Scientist: This site on a Cytophagales glycoside hydrolase mixes lysines, acidic groups, exposed loop backbone and hydrophobic side chains. How can an antibody Fv satisfy them together?

The target: MARTYTGTPYRSGGTSTSGIDCSGLLYAAFNTVGLQMPRISWQQSEIGYEVEVDKVRPGDLLFFVPDKGKAGYISHTGIVTEVRSRADIRFIHASSSRGVREDNLFTDYFKGRFVKAVRPF

The starting Fv: VH: QVQLVQSGAEVKKPGASVKVSCKASGYTFTGHIMNWVRQAPGQGLEWMGWININSGATNYAQKVQGRVTMTADTSTSTAYMDLRSLRSDDTAVYYCARDGDRVSIPGMAVWGQGTTVTVSS VL: DIVMTQTPLSLSVTPGQPASISCKSSQSLLYEGRFNALYWYLQKPGQPPQLLIYKASNRFSGVPDRFSGSGSGTDFTLKISRVEAEDVGIYYCMQTKNGLDTFGQGTKVEIK

A model of the two together, with the target as the first chain:
């Protein structure tokens, strides 16, 4: 579902294939399957329940802070697409520099910024 | 109730290593960041680094980069700080300190009792 | 590294009187236009530090309302409206903006 947006350029406030942002991707993807998702990323982080990283599955949401510092706000989010191993959990997200793409949670960039995983429904 | 209980005092010679433990209880260990802070006698607080228990990611202060390793054992809910190539100016009380919440209260909200490490010939 | 400078380094206060502690940073602590990444801690004699104020102006749970934080950018202030005997200790400001946390030198507060 979210994979239909792969390659879509980033657009702040966007929810379409002509431009989308990180929380817009979650909103649009869940709308496609008839599930209502809040539009704002911190609201998205509060629905459902928290899931331990070793128990995530496709459809779970991942939430991030802007950098390795203790930033104190959720700035980024994505949807788990595949659990390949304990060190390779793939998620789809809207990158501000590279548009919609899949990445591995356990790269240095993402694991240092990771806050929590949530099962929304 | 939330508790951080640290290992006992250590006396070391220059060039040795020390590994301080911090056993956590009363909360979900993997859901938080663990910081390490030290305080030399009569001196102020010095941040050493943190570990993201959830992802295993670390970030170290420049002054101790290359000499410190922070780890965690989720099966025992224990964080560790390993400081190598000890010098006399590493003599300090070492604290573990947990965040309140990485998003809402990212500061060091819960502190261990401290571990005195003395480095002398 | 962001340098944190506290003034005064020592403060002697008559019980019931106000106290004010300044903290200045070498760089703005305003994080991405959202909040100031500035925290205040109290270390009472013989105890570990305890969190008082987070994000410049928010009182941590259980902190009395006589403590208040203010300021923005590079200039921050901790105020105690009426100092009590239990407020004795060393106060530290701390920044978390760049992921390499740094503390101020500390301000010792005593009752005279």
């Amino acid at each position: 579902m979210a994979r239909t947006y792969t390659g879509t350029p980033y657009r702040s406030g966007g929810t379409s294939t002509s431009g989308i942002d990180c929380s817009g991707l979650l909103y649009a993807a869940f709308n496609t399957v008839g599930l209502q998702m809040p539009r704002i990323s911190w609201q998205q982080s509060e629905i459902g329940y928290e899931v331990e990283v070793d128990k995530v599955r496709p459809g779970d949401l991942l939430f991030f802070v802007p950098d390795k510092g203790k930033a104190g706000y959720i700035s980024h989010t994505g949807i788990v697409t595949e659990v390949r191993s304990r060190a390779d959990i793939r998620f789809i997200h809207a990158s501000s520099s590279r548009g919609v793409r899949e990445d591995n949670l356990f790269t240095d960039y993402f694991k240092g910024r990771f806050v929590k995983a949530v099962r929304p429904f | 109730q939330v508790q951080l209980v640290q290992s006992g005092a250590e006396v070391k010679k220059p060039g040795a290593s020390v590994k301080v433990s911090c056993k956590a209880s009363g909360y979900t260990f993997t859901g938080h960041i663990m910081n390490w802070v030290r305080q030399a006698p009569g001196q102020g607080l010095e941040w050493m680094g943190w570990i993201n228990i959830n992802s295993g990611a670390t970030n170290y202060a420049q002054k101790v980069q290359g000499r410190v390793t922070m780890t965690a054992d989720t099966s025992t809910s224990t964080a560790y700080m390993d400081l190598r190539s000890l010098r006399s100016d590493d003599t300090a009380v070492y604290y573990c300190a947990r965040d309140g919440d990485r998003v809402s209260i990212p500061g060091m909200a819960v502190w261990g009792q401290g571990t005195t490490v003395t480095v002398s010939s | 590294d962001i340098v944190m400078t506290q003034t005064p380094l020592s403060l002697s206060v008559t019980p019931g009187q106000p106290a004010s502690i300044s903290c200045k940073s070498s760089q703005s602590l305003l994080y991405e236009g959202r909040f100031n990444a500035l925290y205040w801690y109290l270390q009472k004699p013989g105890q570990p530090p305890q969190l008082l104020i987070y994000k410049a102006s928010n009182r941590f749970s259980g902190v009395p309302d006589r403590f208040s934080g203010s300021g923005s950018g590079t200039d921050f202030t901790l105020k105690i409206s009426r100092v009590e005997a239990e407020d004795v200790g060393i106060y530290y400001c701390m920044q978390t903006k760049n992921g390499l946390d740094t503390f101020g030198q500390g301000t010792k507060v005593e009752i005279k």

Colleague: Everything said here about structures and binding comes from computed predictions, not measurements. Numbering is sequential along each chain. HC and LC mark the antibody's heavy and light chains; unmarked residues are the target's.

Scientist: The first candidate combines HC Asn59Trp, HC Met108Gln and LC Arg34Met. What happens?

Colleague: HC Asn59 has no steady contact, HC Met108 grazes Lys70, and LC Arg34 rests against Tyr73. The candidate is less likely to bind, by the model, and no reliable pose shows why. The start remains the incumbent.

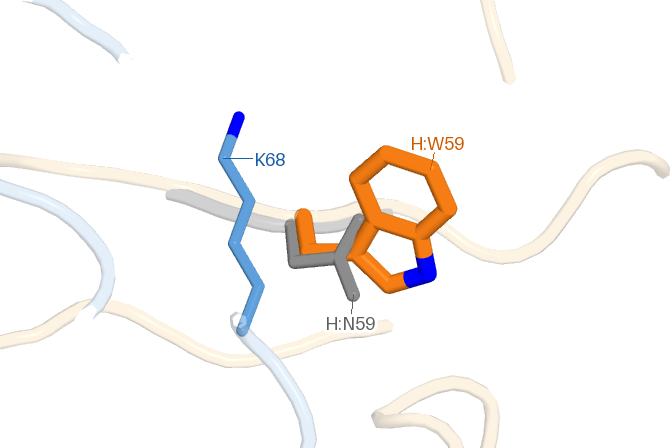
HC Asn59Trp overlaid on the earlier pose near Lys68, with the old side chain gray, the new orange and the target blue. Only one of the repeated predictions is pictured each time, with dashes for its possible hydrogen bonds; the text goes by what most predictions agree on, which may be fewer bonds.

Scientist: And HC Ala57Asp, HC Ser104Lys and LC Gly99Ala?

Colleague: HC Ala57 contacts Lys111, HC Ser104 has no steady partner, and LC Gly99 brushes Gly69. The modelled interface improves, making this the incumbent. HC Lys104 forms a salt bridge with Glu46, perhaps offsetting two backbone hydrogen bonds lost elsewhere. The other new residues make little contact.

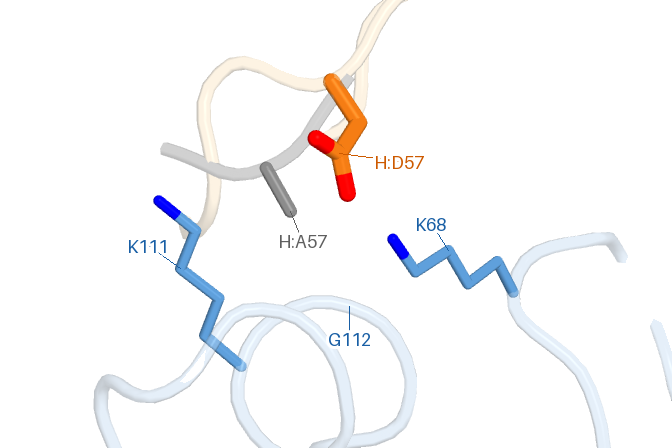
HC Ala57Asp with Lys68, Lys111 and Gly112.

Scientist: What about HC Asn52Tyr, LC Tyr31Ile and LC Asp101Tyr?

Colleague: HC Asn52 grazes Gly112, LC Tyr31 contacts Pro66, Ala71 and Tyr73 and hydrogen-bonds to Asp67, and LC Asp101 pairs with Lys70. The modelled interface deteriorates sharply. No dependable pose emerges, though removing a lysine's countercharge is plausibly costly.

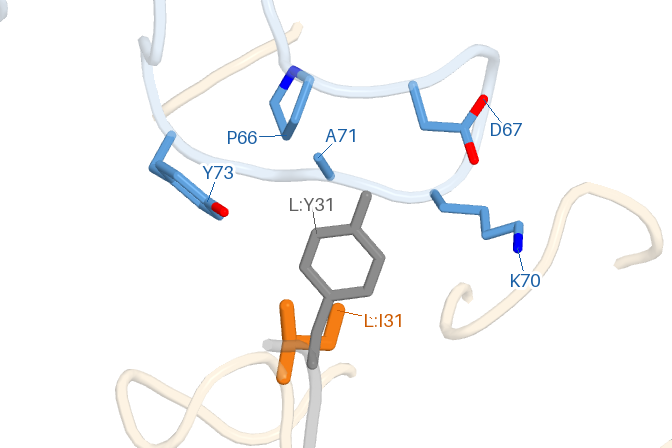
LC Tyr31Ile with Pro66, Asp67, Ala71 and Tyr73.

Scientist: HC Asn35Gly with HC Val103Leu?

Colleague: The asparagine hydrogen-bonds to Lys70; the valine sits against Tyr73, Ile74 and Val115. By the model, binding is less likely. Leucine keeps those neighbours while glycine loses Lys70, so I suspect the missing hydrogen bond.

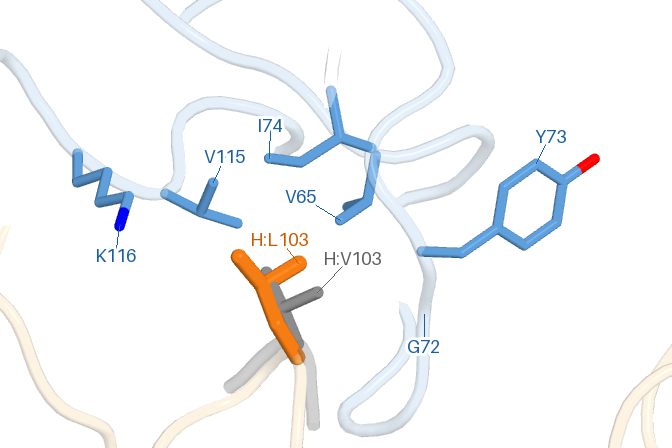
HC Val103Leu with Tyr73, Ile74 and Val115.

Scientist: HC Gly31Ile with HC Asn52Tyr?

Colleague: The originals only brush Val115 and Gly112, respectively. The modelled interface is about level, so the incumbent stays. Isoleucine meets Phe114 and Val115, and tyrosine bonds to Phe114's backbone. However, HC Arg102 loses its bond there and HC Val103 loses Val115, so gains and losses may cancel.

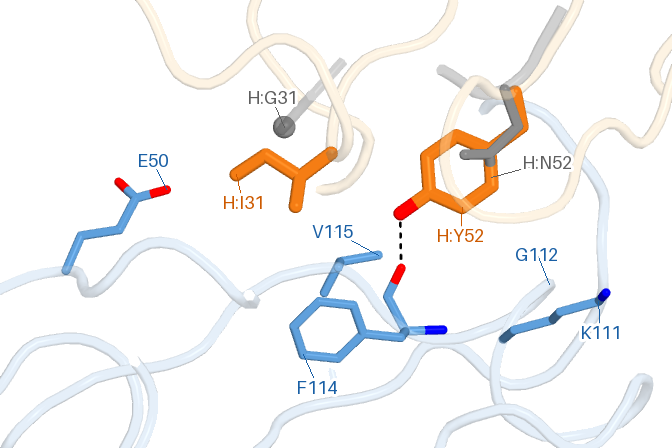
HC Asn52Tyr and HC Gly31Ile with Gly112, Phe114 and Val115.

Scientist: How do HC Arg102Met, LC Lys55Asn and LC Ala99Thr fare?

Colleague: HC Arg102 hydrogen-bonds to the backbone of Gly112 and Phe114, and LC Lys55 to that of Gly72; LC Ala99 lacks steady contact. Binding becomes far less likely, by the model. The pose is uncertain, but methionine cannot donate arginine's hydrogen bonds, which may matter.

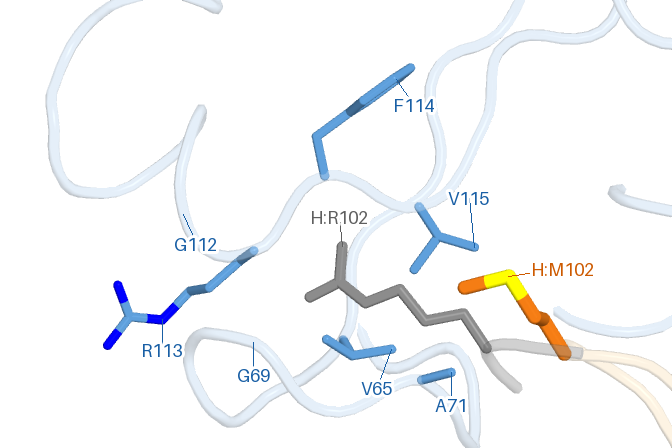
HC Arg102Met with Gly112 and Phe114.

Scientist: And HC Gly31Arg with LC Ala99Gly?

Colleague: The glycine skims Val115, and the alanine still has no partner. The modelled interface improves, and both substitutions carry forward. HC Arg31 forms a salt bridge with Glu50 and lies along Val115 and Lys116, HC Thr28 gains a hydrogen bond to Glu52, and LC Gly99 grazes Lys70. Reaching those acids probably outweighs repulsion from Lys116.

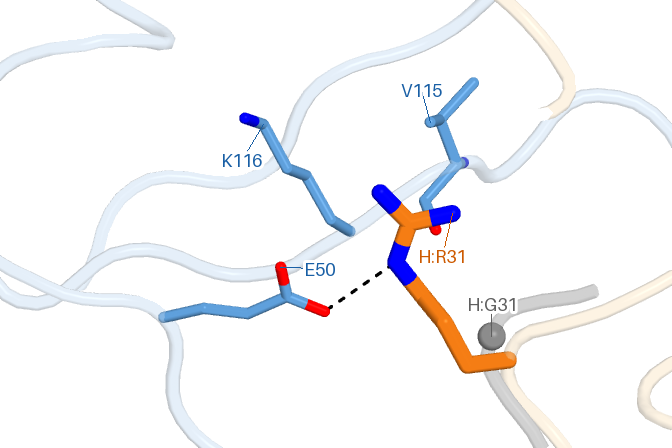
HC Gly31Arg with Glu50, Val115 and Lys116.

Scientist: What of HC Ile33Phe, HC Asn54Leu, HC Lys104Arg and LC Gly99Arg?

Colleague: In order, the originals contact Lys70, bond to Lys111's backbone, pair with Glu46 and brush Lys70. This candidate is more likely to bind, by the model, and becomes the incumbent. HC Phe33 lies against Lys70 and HC Leu54 against Phe114. LC Arg99 pairs with Asp67, despite nearby Arg113, while HC Arg104 hardly reaches Glu46. New salt bridges also join HC Asp57 to Lys68 and HC Asp99 to Lys70. Better charge matching along that loop may explain the gain, though no substitution is isolated.

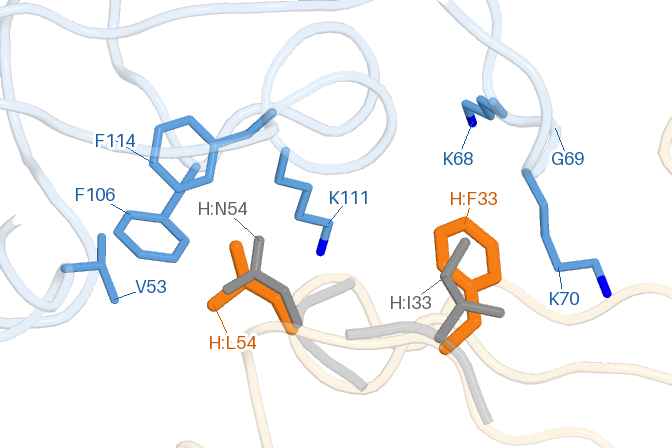
HC Asn54Leu and HC Ile33Phe with Lys70, Lys111 and Phe114.

Scientist: Next, HC Phe33Ile with HC Asn52Arg?

Colleague: The ring flanks Lys70, and the asparagine skims Lys111 and Gly112. The modelled interface deteriorates greatly. HC Ile33 still contacts Lys70 and HC Arg52 bonds to the backbone of Lys68 and Gly69, but HC Asp99 loses its salt bridge, suggesting a disturbed fit around Lys70.

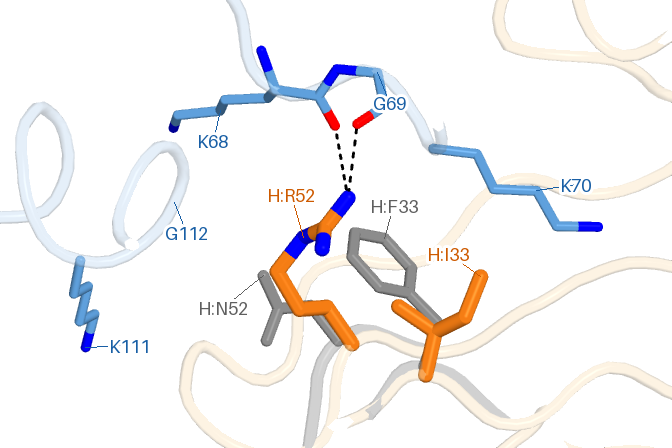
HC Asn52Arg and HC Phe33Ile with Lys68, Gly69 and Lys70.

Scientist: HC Ser55Glu, HC Arg102Thr and LC Tyr31Ser?

Colleague: HC Ser55 touches Lys111, and LC Tyr31 covers Ala71 through Tyr73. HC Arg102 now bonds to backbone at Asp67, Lys68, Gly69, Gly112 and Phe114. The model makes binding much less likely, with no trustworthy pose. Threonine is probably too short to span those segments.

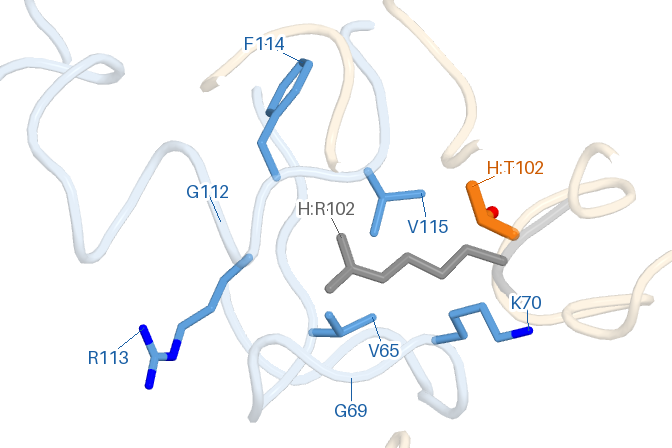
HC Arg102Thr overlaid on the earlier pose near Gly69, Gly112 and Phe114.

Scientist: Consider HC Arg31Ser, HC Phe33Ile, HC Ile53Val and HC Asp57Ala.

Colleague: The arginine pairs with Glu50, the phenylalanine flanks Lys70, the isoleucine has no steady contact, and the aspartate pairs with Lys68. The modelled interface deteriorates severely. Both salt bridges vanish and HC Ile33 only grazes Lys70, losses that probably add up.

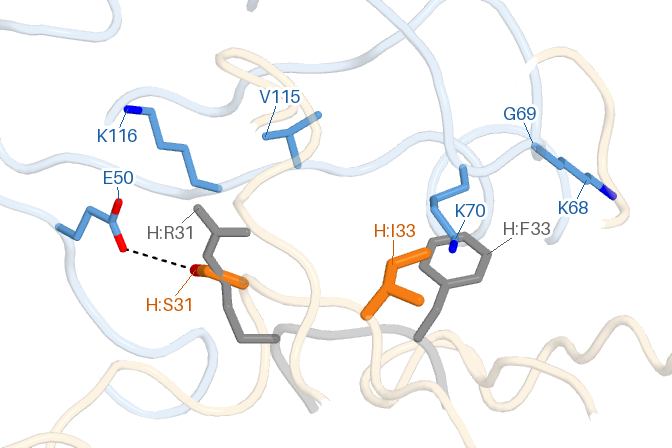
HC Arg31Ser and HC Phe33Ile with Glu50, Lys70 and Val115.

Scientist: HC Phe33Tyr with LC Asp101Tyr?

Colleague: Both originals hold Lys70, by packing and charge respectively. By the model, this candidate is far less likely to bind. Both tyrosines bond to Gly69's backbone instead, and HC Asn35 and HC Trp50 also lose Lys70. The lysine's pocket apparently comes apart.

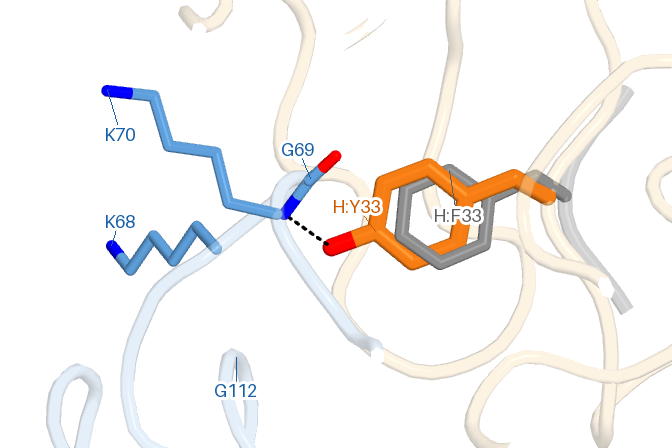
HC Phe33Tyr with Gly69 and Lys70.

Scientist: What follows from HC Thr28Ile, HC Arg31Pro and HC Arg102Tyr?

Colleague: The originals engage Glu52, Glu50 and the target backbone, respectively. The modelled interface deteriorates markedly. Isoleucine only brushes Glu52, proline rests on Phe114, tyrosine finds no steady partner, and LC Arg99 loses Asp67. The new packing seemingly cannot replace so many polar contacts.

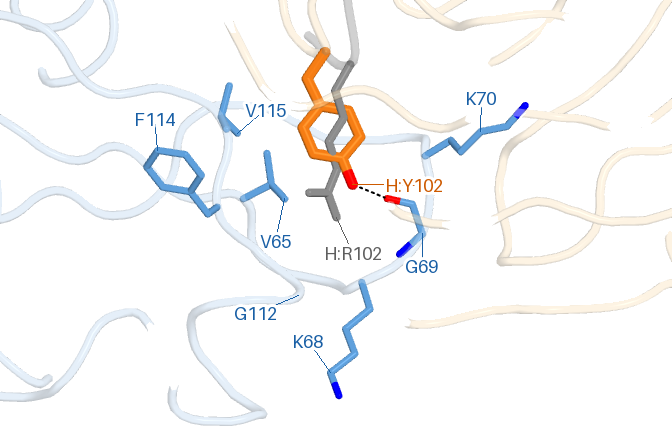
HC Arg102Tyr with Lys68, Gly69, Gly112 and Phe114.

Scientist: HC Ser55Gln, LC Arg34Phe and LC Asp101Asn?

Colleague: Those positions meet Lys111, Tyr73 and Lys70, in that order. Binding is much less likely, by the model. Without a credible pose the cause is uncertain, but asparagine keeps aspartate's shape while dropping the charge that suits Lys70.

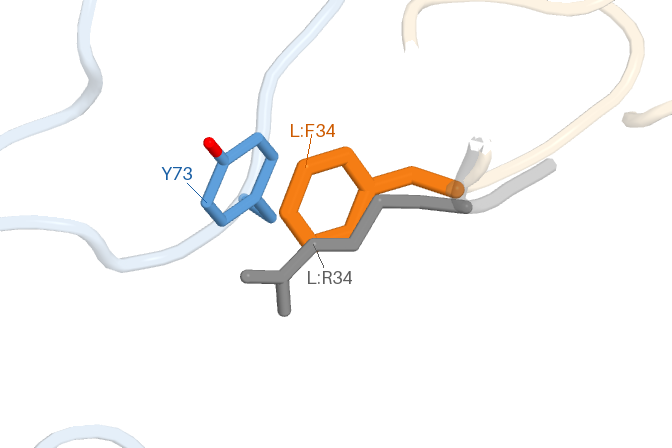
LC Arg34Phe overlaid on the earlier pose near Tyr73.

Scientist: And HC Arg31Ser, HC Phe33Ile and LC Arg99Asn?

Colleague: The arginines pair with Glu50 and Asp67, and the ring borders Lys70. The modelled interface deteriorates steeply. HC Ile33 still touches Lys70 and LC Asn99 bonds to its backbone, but both arginine salt bridges disappear, as does HC Asp57's. Lost charge pairing is the likely cause.

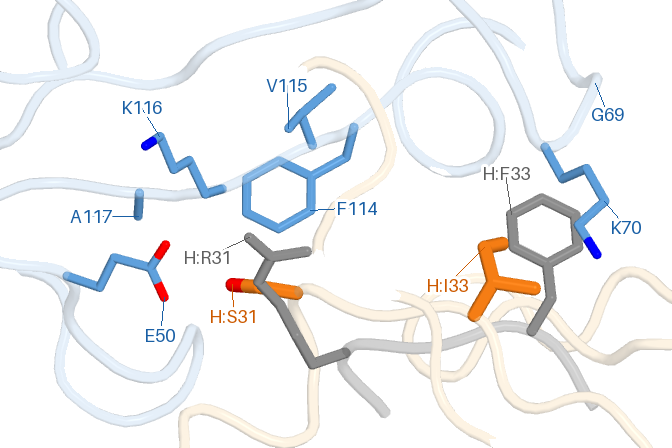
HC Arg31Ser and HC Phe33Ile with Glu50, Lys70 and Phe114.

Scientist: HC Leu54Ile with HC Arg102Glu?

Colleague: The leucine contacts Phe114; the arginine, besides its backbone bonds, lies against Val65, Lys70 and Arg113. The model rates binding far less likely and settles on no pose. Glutamate would probably repel the carbonyl oxygens that arginine can satisfy.

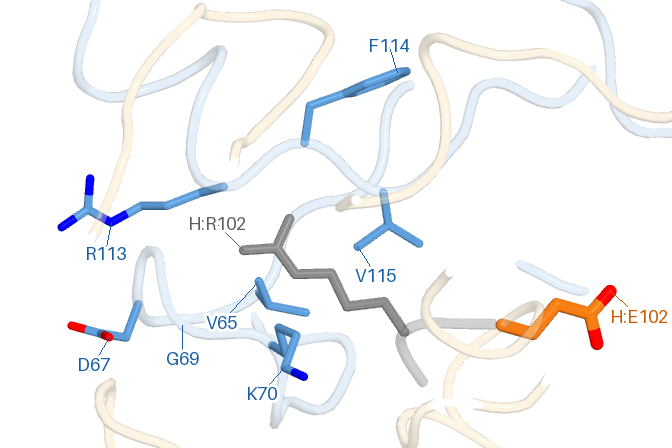
HC Arg102Glu overlaid on the earlier pose near Val65, Asp67 and Phe114.

Scientist: HC Arg31Gly, HC Asn52Ile and LC Phe35Arg?

Colleague: HC Arg31 engages Glu50 and Val115, HC Asn52 skims Lys111 and Gly112, and LC Phe35 covers Ala71 and Gly72. The modelled interface deteriorates heavily. HC Ile52 reaches Lys68, but LC Arg35 has no steady contact. Losing the Glu50 pairing and HC Asp99's bridge to Lys70 probably contributes.

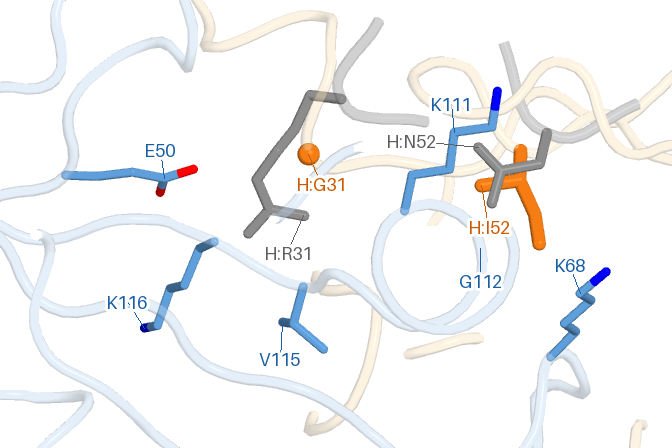
HC Arg31Gly and HC Asn52Ile with Glu50, Lys68 and Val115.

Scientist: Which design is best overall?

Colleague: The incumbent carrying HC Gly31Arg, HC Ile33Phe, HC Asn54Leu, HC Ala57Asp, HC Ser104Arg and LC Gly99Arg. By the model, it is far more likely to bind than the start, and its interface is confidently predicted.

Its sequence: VH: QVQLVQSGAEVKKPGASVKVSCKASGYTFTRHFMNWVRQAPGQGLEWMGWINILSGDTNYAQKVQGRVTMTADTSTSTAYMDLRSLRSDDTAVYYCARDGDRVRIPGMAVWGQGTTVTVSS VL: DIVMTQTPLSLSVTPGQPASISCKSSQSLLYEGRFNALYWYLQKPGQPPQLLIYKASNRFSGVPDRFSGSGSGTDFTLKISRVEAEDVGIYYCMQTKNRLDTFGQGTKVEIK

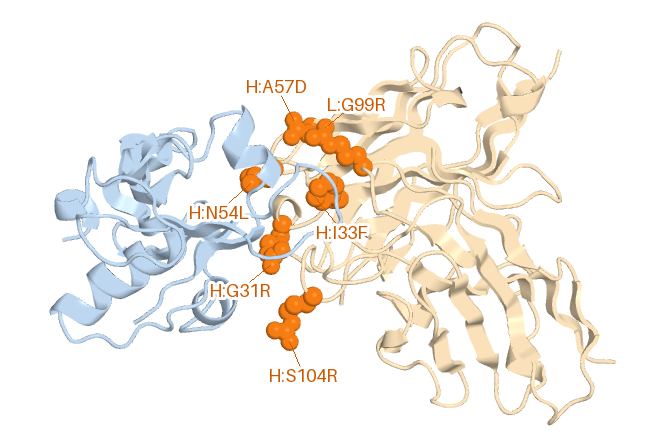
The final complex, target pale blue and binder pale orange, with side chains that differ from the start as orange spheres.

Scientist: So what does this target want?

Colleague: The predictions favor enclosing Lys70, with acids at HC 99 and LC 101, a hydrogen-bonding amide at HC 35, and aromatic walls at HC 33 and HC 50. They favor arginine at HC 102, long enough to link two stretches of backbone. Around these, opposite charges meet: HC Arg31 with Glu50, LC Arg99 with Asp67, and HC Asp57 with Lys68. Hydrophobic HC Leu54 and HC Val103 cover Phe114, Ile74 and Val115, while aromatic LC Tyr31 and LC Phe35 cover Ala71 through Tyr73.

They disfavor replacing HC Arg102, neutralizing LC Asp101, or trading salt bridges for scattered contacts. Because the substitutions come in groups, each position's individual share remains an inference.